Ranking minibinder variants against phloem protein 2

The target is phloem protein 2 from asterids: MLSARDLHITWSSNALYWCWKPFLQSRFADVAELVMVCWLEIHGKINARMLSPNTTYGAYLVVKFAERAFGLDSLPSDVSVEVGDKQSRGTIYLRHKECREKTVTHERDDGWLEIELGAFYNDGSEKEVKMGLKEVEGVHLKGGLIVEGIELRPK

The starting binder is: GPVKFSPAYKAVMRRVHRQMREKGENPDFDLMIALLRDFLRRNPNDPQADRARGFIGVFKRARARRQ

Folding the sequences together gives this model.
Amino acid sequence: MLSARDLHITWSSNALYWCWKPFLQSRFADVAELVMVCWLEIHGKINARMLSPNTTYGAYLVVKFAERAFGLDSLPSDVSVEVGDKQSRGTIYLRHKECREKTVTHERDDGWLEIELGAFYNDGSEKEVKMGLKEVEGVHLKGGLIVEGIELRPK
Amino acid sequence: GPVKFSPAYKAVMRRVHRQMREKGENPDFDLMIALLRDFLRRNPNDPQADRARGFIGVFKRARARRQ
Repeated sequence: MLSARDLHITWSSNALYWCWKPFLQSRFADVAELVMVCWLEIHGKINARMLSPNTTYGAYLVVKFAERAFGLDSLPSDVSVEVGDKQSRGTIYLRHKECREKTVTHERDDGWLEIELGAFYNDGSEKEVKMGLKEVEGVHLKGGLIVEGIELRPK
Repeated sequence: GPVKFSPAYKAVMRRVHRQMREKGENPDFDLMIALLRDFLRRNPNDPQADRARGFIGVFKRARARRQ
């Protein structure tokens, strides 16, 4: 599992936009809480040699929502997984209050939520796997997303 | 259904975003608050009026934390 510290999170070093804090329910030293942005962009990379060959993987952003979360249900986010010249792309809502069916958000037994970024086949060629989520229309303020990291696992 | 943003709301939020993007660690919270208040005065029944009031609160709290 990639921790939030292993990700590229746009403006994550700016305490006005992101807050790095301990979180007792996390396996990691700290997690990233979105304070406020109009430009949400999260990317992760891993070399496929770290994964089982000849295996289809799902990549999942692992998140929680702060009590005062806002703006996460207004615009969709683009999600993607890219390996070499192959790309899986999708559009999801991080939080969809109008839909009772949580088609893109899955609650784990430990209370963390998973958002599927995409799936890819690892053929053993040791290529770089790039995973991402972005909402970059630049016209809507959002906050209260808590990011633990990106989990990869066999489908 | 899908959230529709009025042209007036998009215009004010583009200015807010530009302030945050261009000023990095030192955005002018007073300016951003003033822009949202002007939007609310000119557009009191905009579907996003309650969100705009909420954003003013976010910026007031962020301003207070920086001081």

Every structure and every effect on binding described here is predicted by computation, not measured.

What do His17Ser and Lys23Leu, both in the binder's first helix, do together?

Prediction: The calculation is indifferent, and the start remains the running best. Neither design settles reliably on the target, so there are no contacts to compare.

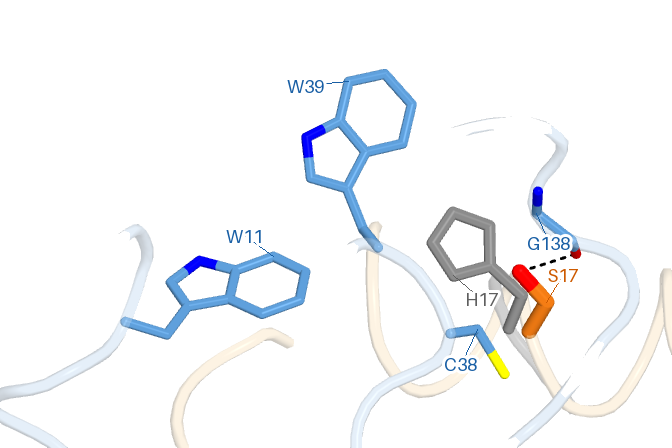
His17Ser, with the old side chain in gray, the new one in orange, and target Trp11, Cys38, Trp39 and Gly138 in blue. Throughout, dashed lines are the polar contacts of just the one model drawn; only those that persist from model to model count as bonds in the text.

How does Phe29Tyr, in the second helix, fare?

Prediction: This variant is disfavored. It adds a hydroxyl to the ring, but with both placements uncertain, contacts cannot explain the cost.

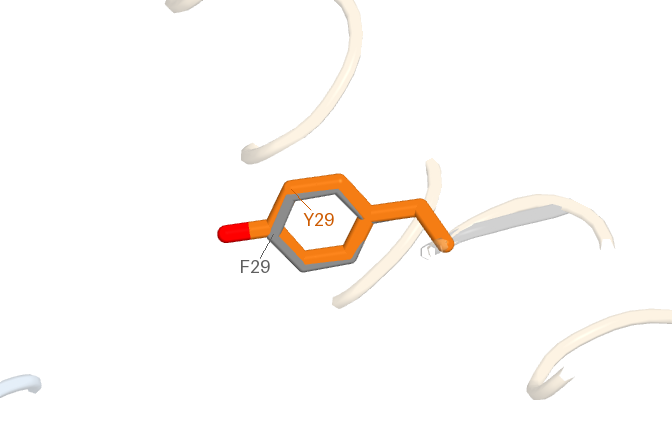
Phe29Tyr, with the old binder laid onto the new pose and no target residues drawn.

What follows from Phe5Ile, in the binder's opening loop?

Prediction: The calculation disfavors it. A branched aliphatic side chain replaces a flat ring, again without a dependable complex to interpret.

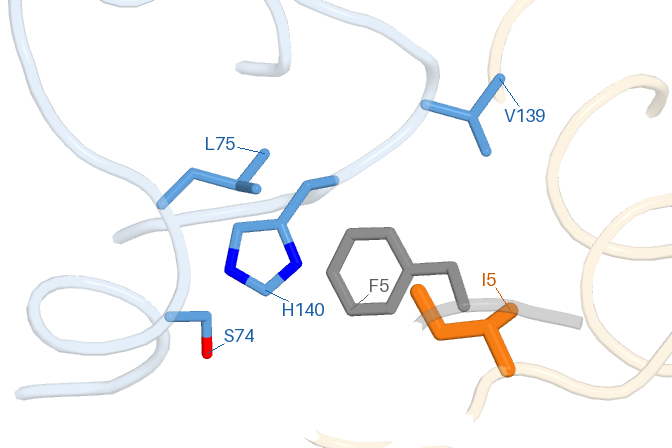
Phe5Ile with target Ser74, Leu75, Val139 and His140.

What if Tyr9Trp in the first helix accompanies Arg51Leu in the third?

Prediction: The pair is disfavored. One mutation enlarges a ring and the other removes a charge, but their effects cannot be separated, and the binder's position stays unresolved.

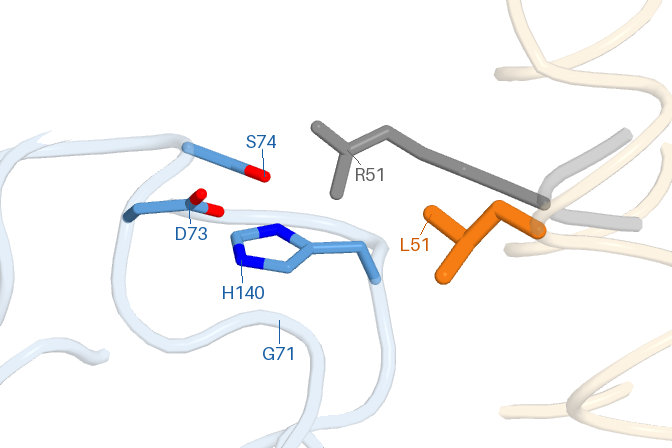
Arg51Leu with target Gly71, Asp73, Ser74 and His140.

How does Glu25Ala, in the loop after the first helix, compare?

Prediction: Favored by the calculation, it becomes the running best. The binder now takes a defined position, with its Ala25 just brushing target Asn14 and Leu16. So light a contact suggests that the benefit comes from removing glutamate, whose length or charge may be awkward beside the target's leucine.

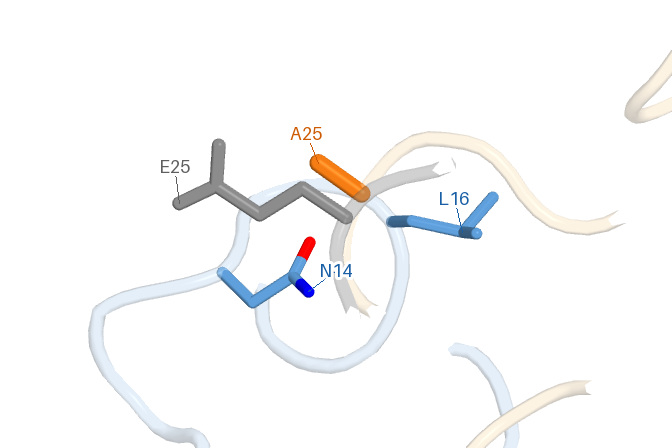
Glu25Ala with target Asn14 and Leu16.

With Ala25 in place, what does Arg51Phe do in the third helix?

Prediction: It is strongly disfavored. Binder Arg51 forms a salt bridge with target Asp73, hydrogen-bonds to Ser74 and rests against His140. Phenylalanine can make neither polar link, which may be why the variant loses its reliable placement.

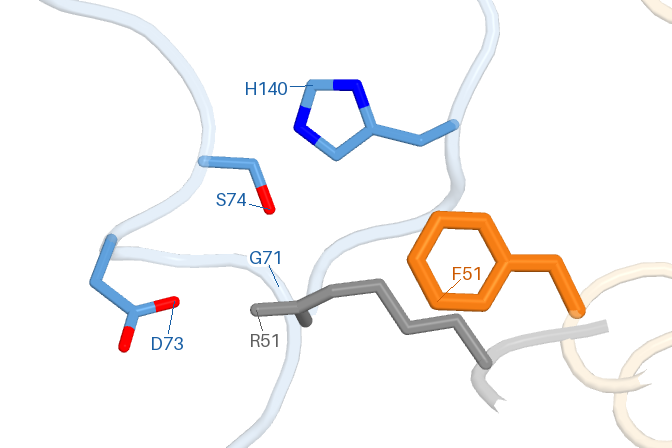
Arg51Phe with target Gly71, Asp73, Ser74 and His140.

What is the effect of His17Ile in the first helix?

Prediction: The calculation disfavors this mutation. Binder His17 lies against target Cys38, Trp39 and Gly138, whereas isoleucine leaves the complex uncertain. A flat, polar ring plausibly fits this patch better than a branched hydrocarbon.

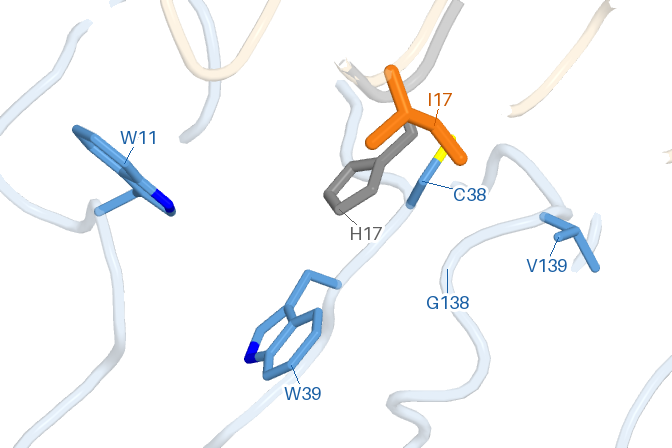
His17Ile with target Trp11, Cys38, Trp39, Gly138 and Val139.

What about Arg21Tyr, one helical turn farther along?

Prediction: Tyrosine is disfavored here. Both the old and new side chains lean on target Trp11, so the contacts leave the difference unexplained.

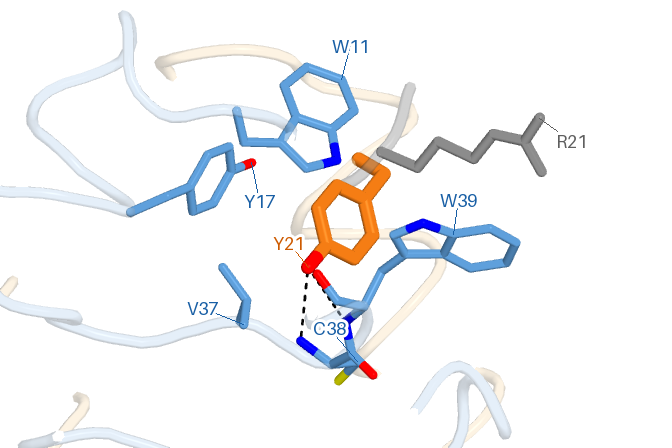
Arg21Tyr with target Trp11, Tyr17, Val37, Cys38 and Trp39.

How do Phe29Tyr and Phe55Tyr, in the second and third helices, fare together?

Prediction: The calculation strongly disfavors them. In the running best, Phe29 meets target Leu16, and Phe55 meets target Phe70 and Leu141; the variant has no dependable placement. Hydroxyls may be costly to bury against these nonpolar partners. Phe29Tyr alone is disfavored in the starting binder, so the share due to Phe55Tyr is unknown.

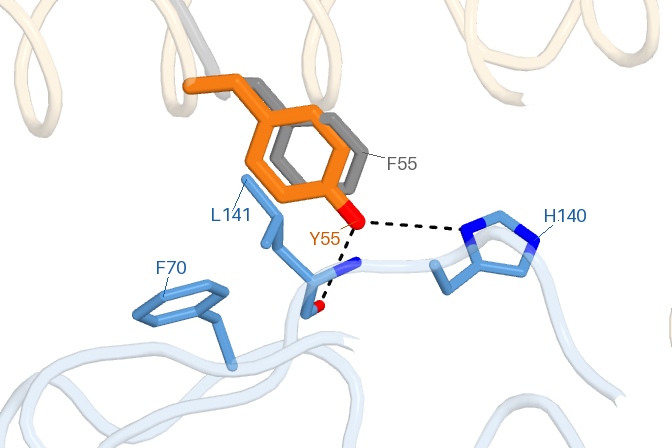
Phe55Tyr with target Phe70, His140 and Leu141.

What happens with Pro27Leu, in the loop before the second helix?

Prediction: This variant is strongly favored and takes over as the running best. Binder Pro27 sits against target Leu16, while leucine only grazes target Leu16 and Tyr17. Elsewhere, binder Met20 gains contact with target Val37. Releasing proline's backbone constraint may let the neighboring helix settle better, since the local contacts hardly explain so large a gain.

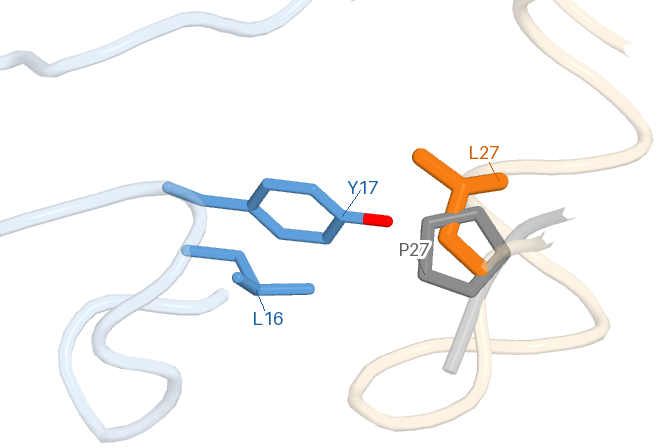
Pro27Leu with target Leu16 and Tyr17.

With Ala25 and Leu27 retained, what do Phe55Asp and Ala62Val do in the third helix?

Prediction: The calculation favors the pair, and both join the running best. Binder Val62 presses against target Met36, which alanine scarcely reaches. Binder Asp55 keeps phenylalanine's contact with target Leu141 but gives up Phe70 and His140. Fuller packing at Met36 could be the benefit, though neither mutation is tested alone.

Contacts also shift farther away. Binder Val3 gains a backbone-to-backbone hydrogen bond with target Ser74, and binder Phe29 reaches target Met36. Binder Tyr9 trades its hydrogen bond to target His140 for packing against target Val139, which loses contact with binder Phe5 and Arg14.

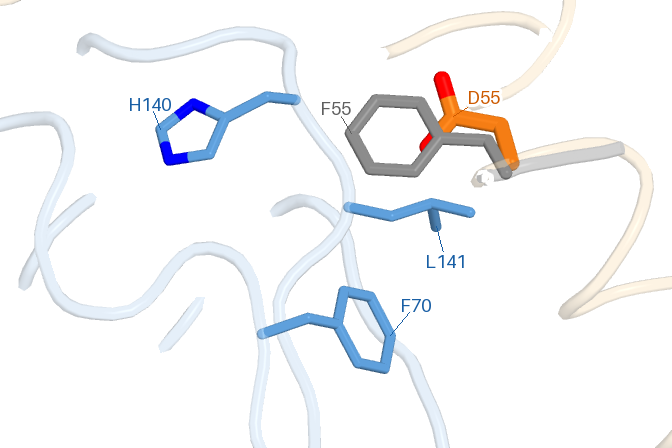
Phe55Asp with target Phe70, His140 and Leu141.

What comes of combining Met20Leu in the first helix with Phe59Val in the third?

Prediction: The combination is disfavored. Binder Leu20 keeps the packing and backbone hydrogen bond with target Tyr17, but exchanges target Met36 and Leu141 for Trp11 and Val37. Binder Phe59 also covers Met36 and Leu141, whereas valine makes no lasting contact. Binder Phe5 and Leu27 gain packing with target Val139 and Leu16, respectively, while binder His17 and Phe29 lose target Trp39 and Met36. Uncovering Met36 and Leu141 is a likely cost, and either mutation could contribute.

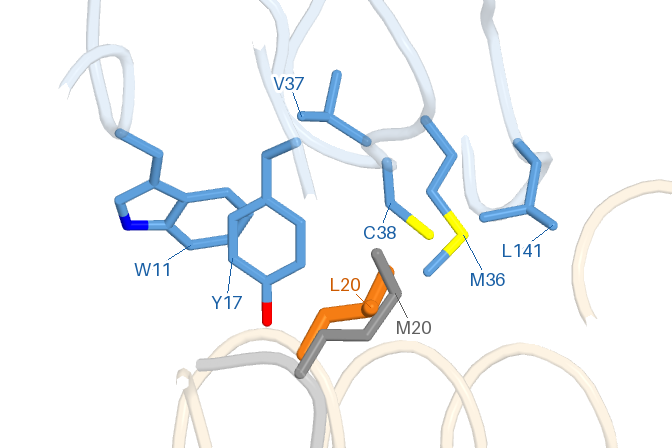
Met20Leu with target Trp11, Tyr17, Met36, Val37, Cys38 and Leu141.

How does the charge reversal Arg51Glu fare in the third helix?

Prediction: It is neither favored nor disfavored, so arginine stays. In the running best, Arg51 hydrogen-bonds to target Ser74 but no longer bridges to Asp73; glutamate merely skims target His140. Beside the phenylalanine and leucine variants, this suggests that polarity matters more than positive charge, although the backgrounds differ.

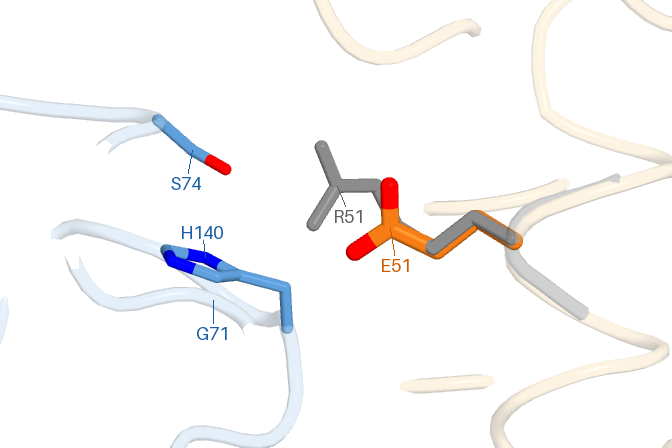
Arg51Glu with target Gly71, Ser74 and His140.

What if the first helix carries both His17Ile and Met20Val?

Prediction: This variant is heavily disfavored by the calculation. Binder Ile17 retains target Cys38 but swaps Trp39 for Val139. Binder Val20 still touches target Tyr17, but loses the hydrogen bond and the reach to Met36 and Leu141. Binder Met13 and Arg21 part from target His140 and Trp11, respectively, although binder Leu27 gains target Leu16. Both new residues branch close to the backbone, which may suit the helix poorly as well as thinning the interface.

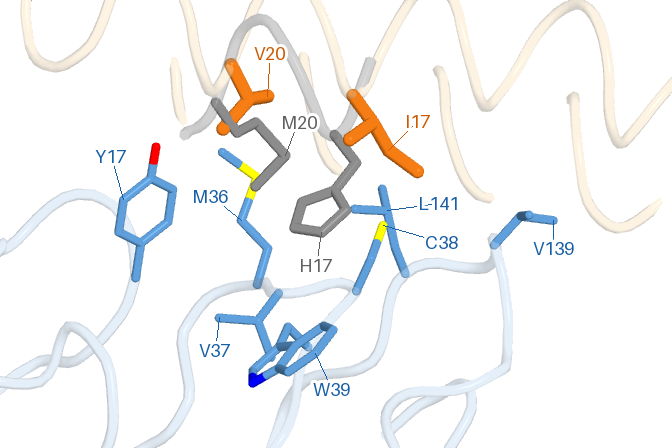
Met20Val and His17Ile with target Tyr17, Met36, Val37, Cys38, Trp39, Val139 and Leu141.

What does Met20Phe do on its own?

Prediction: The calculation rates it about level with the running best, which keeps methionine. The ring preserves methionine's contacts and adds target Trp11 and Val37. Binder His17 also gains target Trp11, while binder Tyr9 loses target Val139. The site appears to accept a large hydrophobic residue of either shape, but extra contacts bring no clear gain in predicted binding.

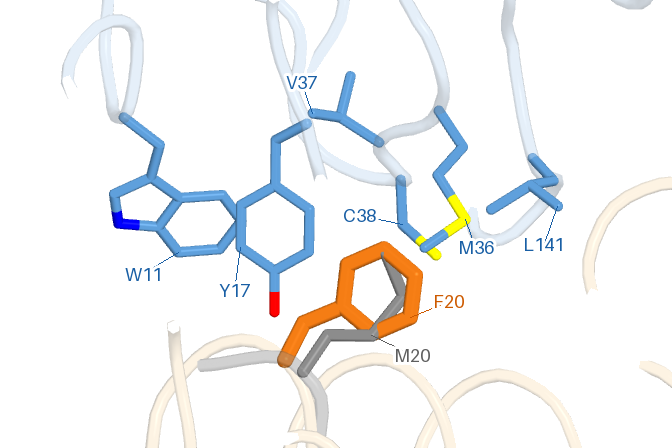
Met20Phe with target Trp11, Tyr17, Met36, Val37, Cys38 and Leu141.

How does Gly24Trp, in the loop after the first helix, compare?

Prediction: The result is essentially neutral, and glycine stays. Binder Gly24 lightly touches target Asn14, Leu16 and Tyr17; tryptophan lies against target Trp11, Asn14 and Tyr17, with a backbone hydrogen bond to Tyr17. Binder His17 and Met20 gain target Trp11, but His17 loses target Trp39. That loss, or giving up glycine's flexibility, may offset the added packing.

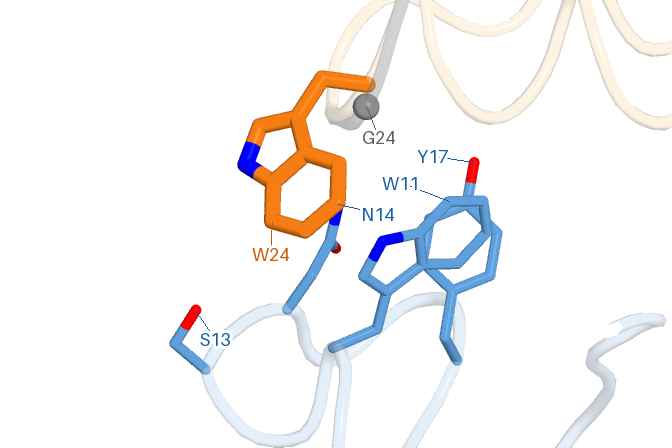
Gly24Trp with target Trp11, Ser13, Asn14 and Tyr17.

The best design overall carries Glu25Ala, Pro27Leu, Phe55Asp and Ala62Val. It is strongly favored over the start and has a confidently predicted interface.

Its sequence is: GPVKFSPAYKAVMRRVHRQMREKGANLDFDLMIALLRDFLRRNPNDPQADRARGDIGVFKRVRARRQ

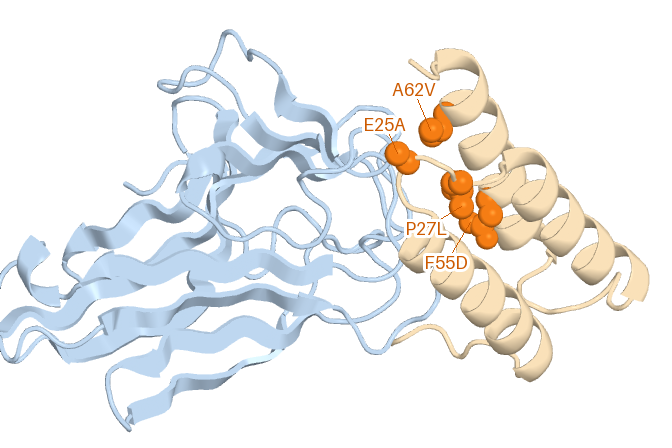
The whole final complex, with the target in pale blue, the binder in pale orange and the side chains that differ from the start as orange spheres.

The predictions favor a binder that covers this target's largely nonpolar loops. Hydrophobic binder residues Met20, Phe29, Val58, Phe59 and Val62 gather around target Met36, with Met20 and Phe59 also reaching Leu141. Position 20 does best with methionine or phenylalanine. Binder His17 offers a flat ring to target Cys38 and Trp39, and binder Arg21 a long side chain to target Trp11. Binder Phe5, Tyr9, Lys10 and Met13 cover the patch of target Leu75, Val139 and His140, while binder Val3 and Arg51 hydrogen-bond to target Ser74.

Within the binder, the calculation prefers alanine to glutamate at 25, leucine to proline at 27, and a polar residue at 51, and it accepts Asp55 alongside Val62. It disfavors isoleucine at 5 or 17, tyrosine at 21 or 29, and phenylalanine at 51. Shorter, branched residues at 20 and 59 also look best avoided, though that evidence comes only from paired mutations.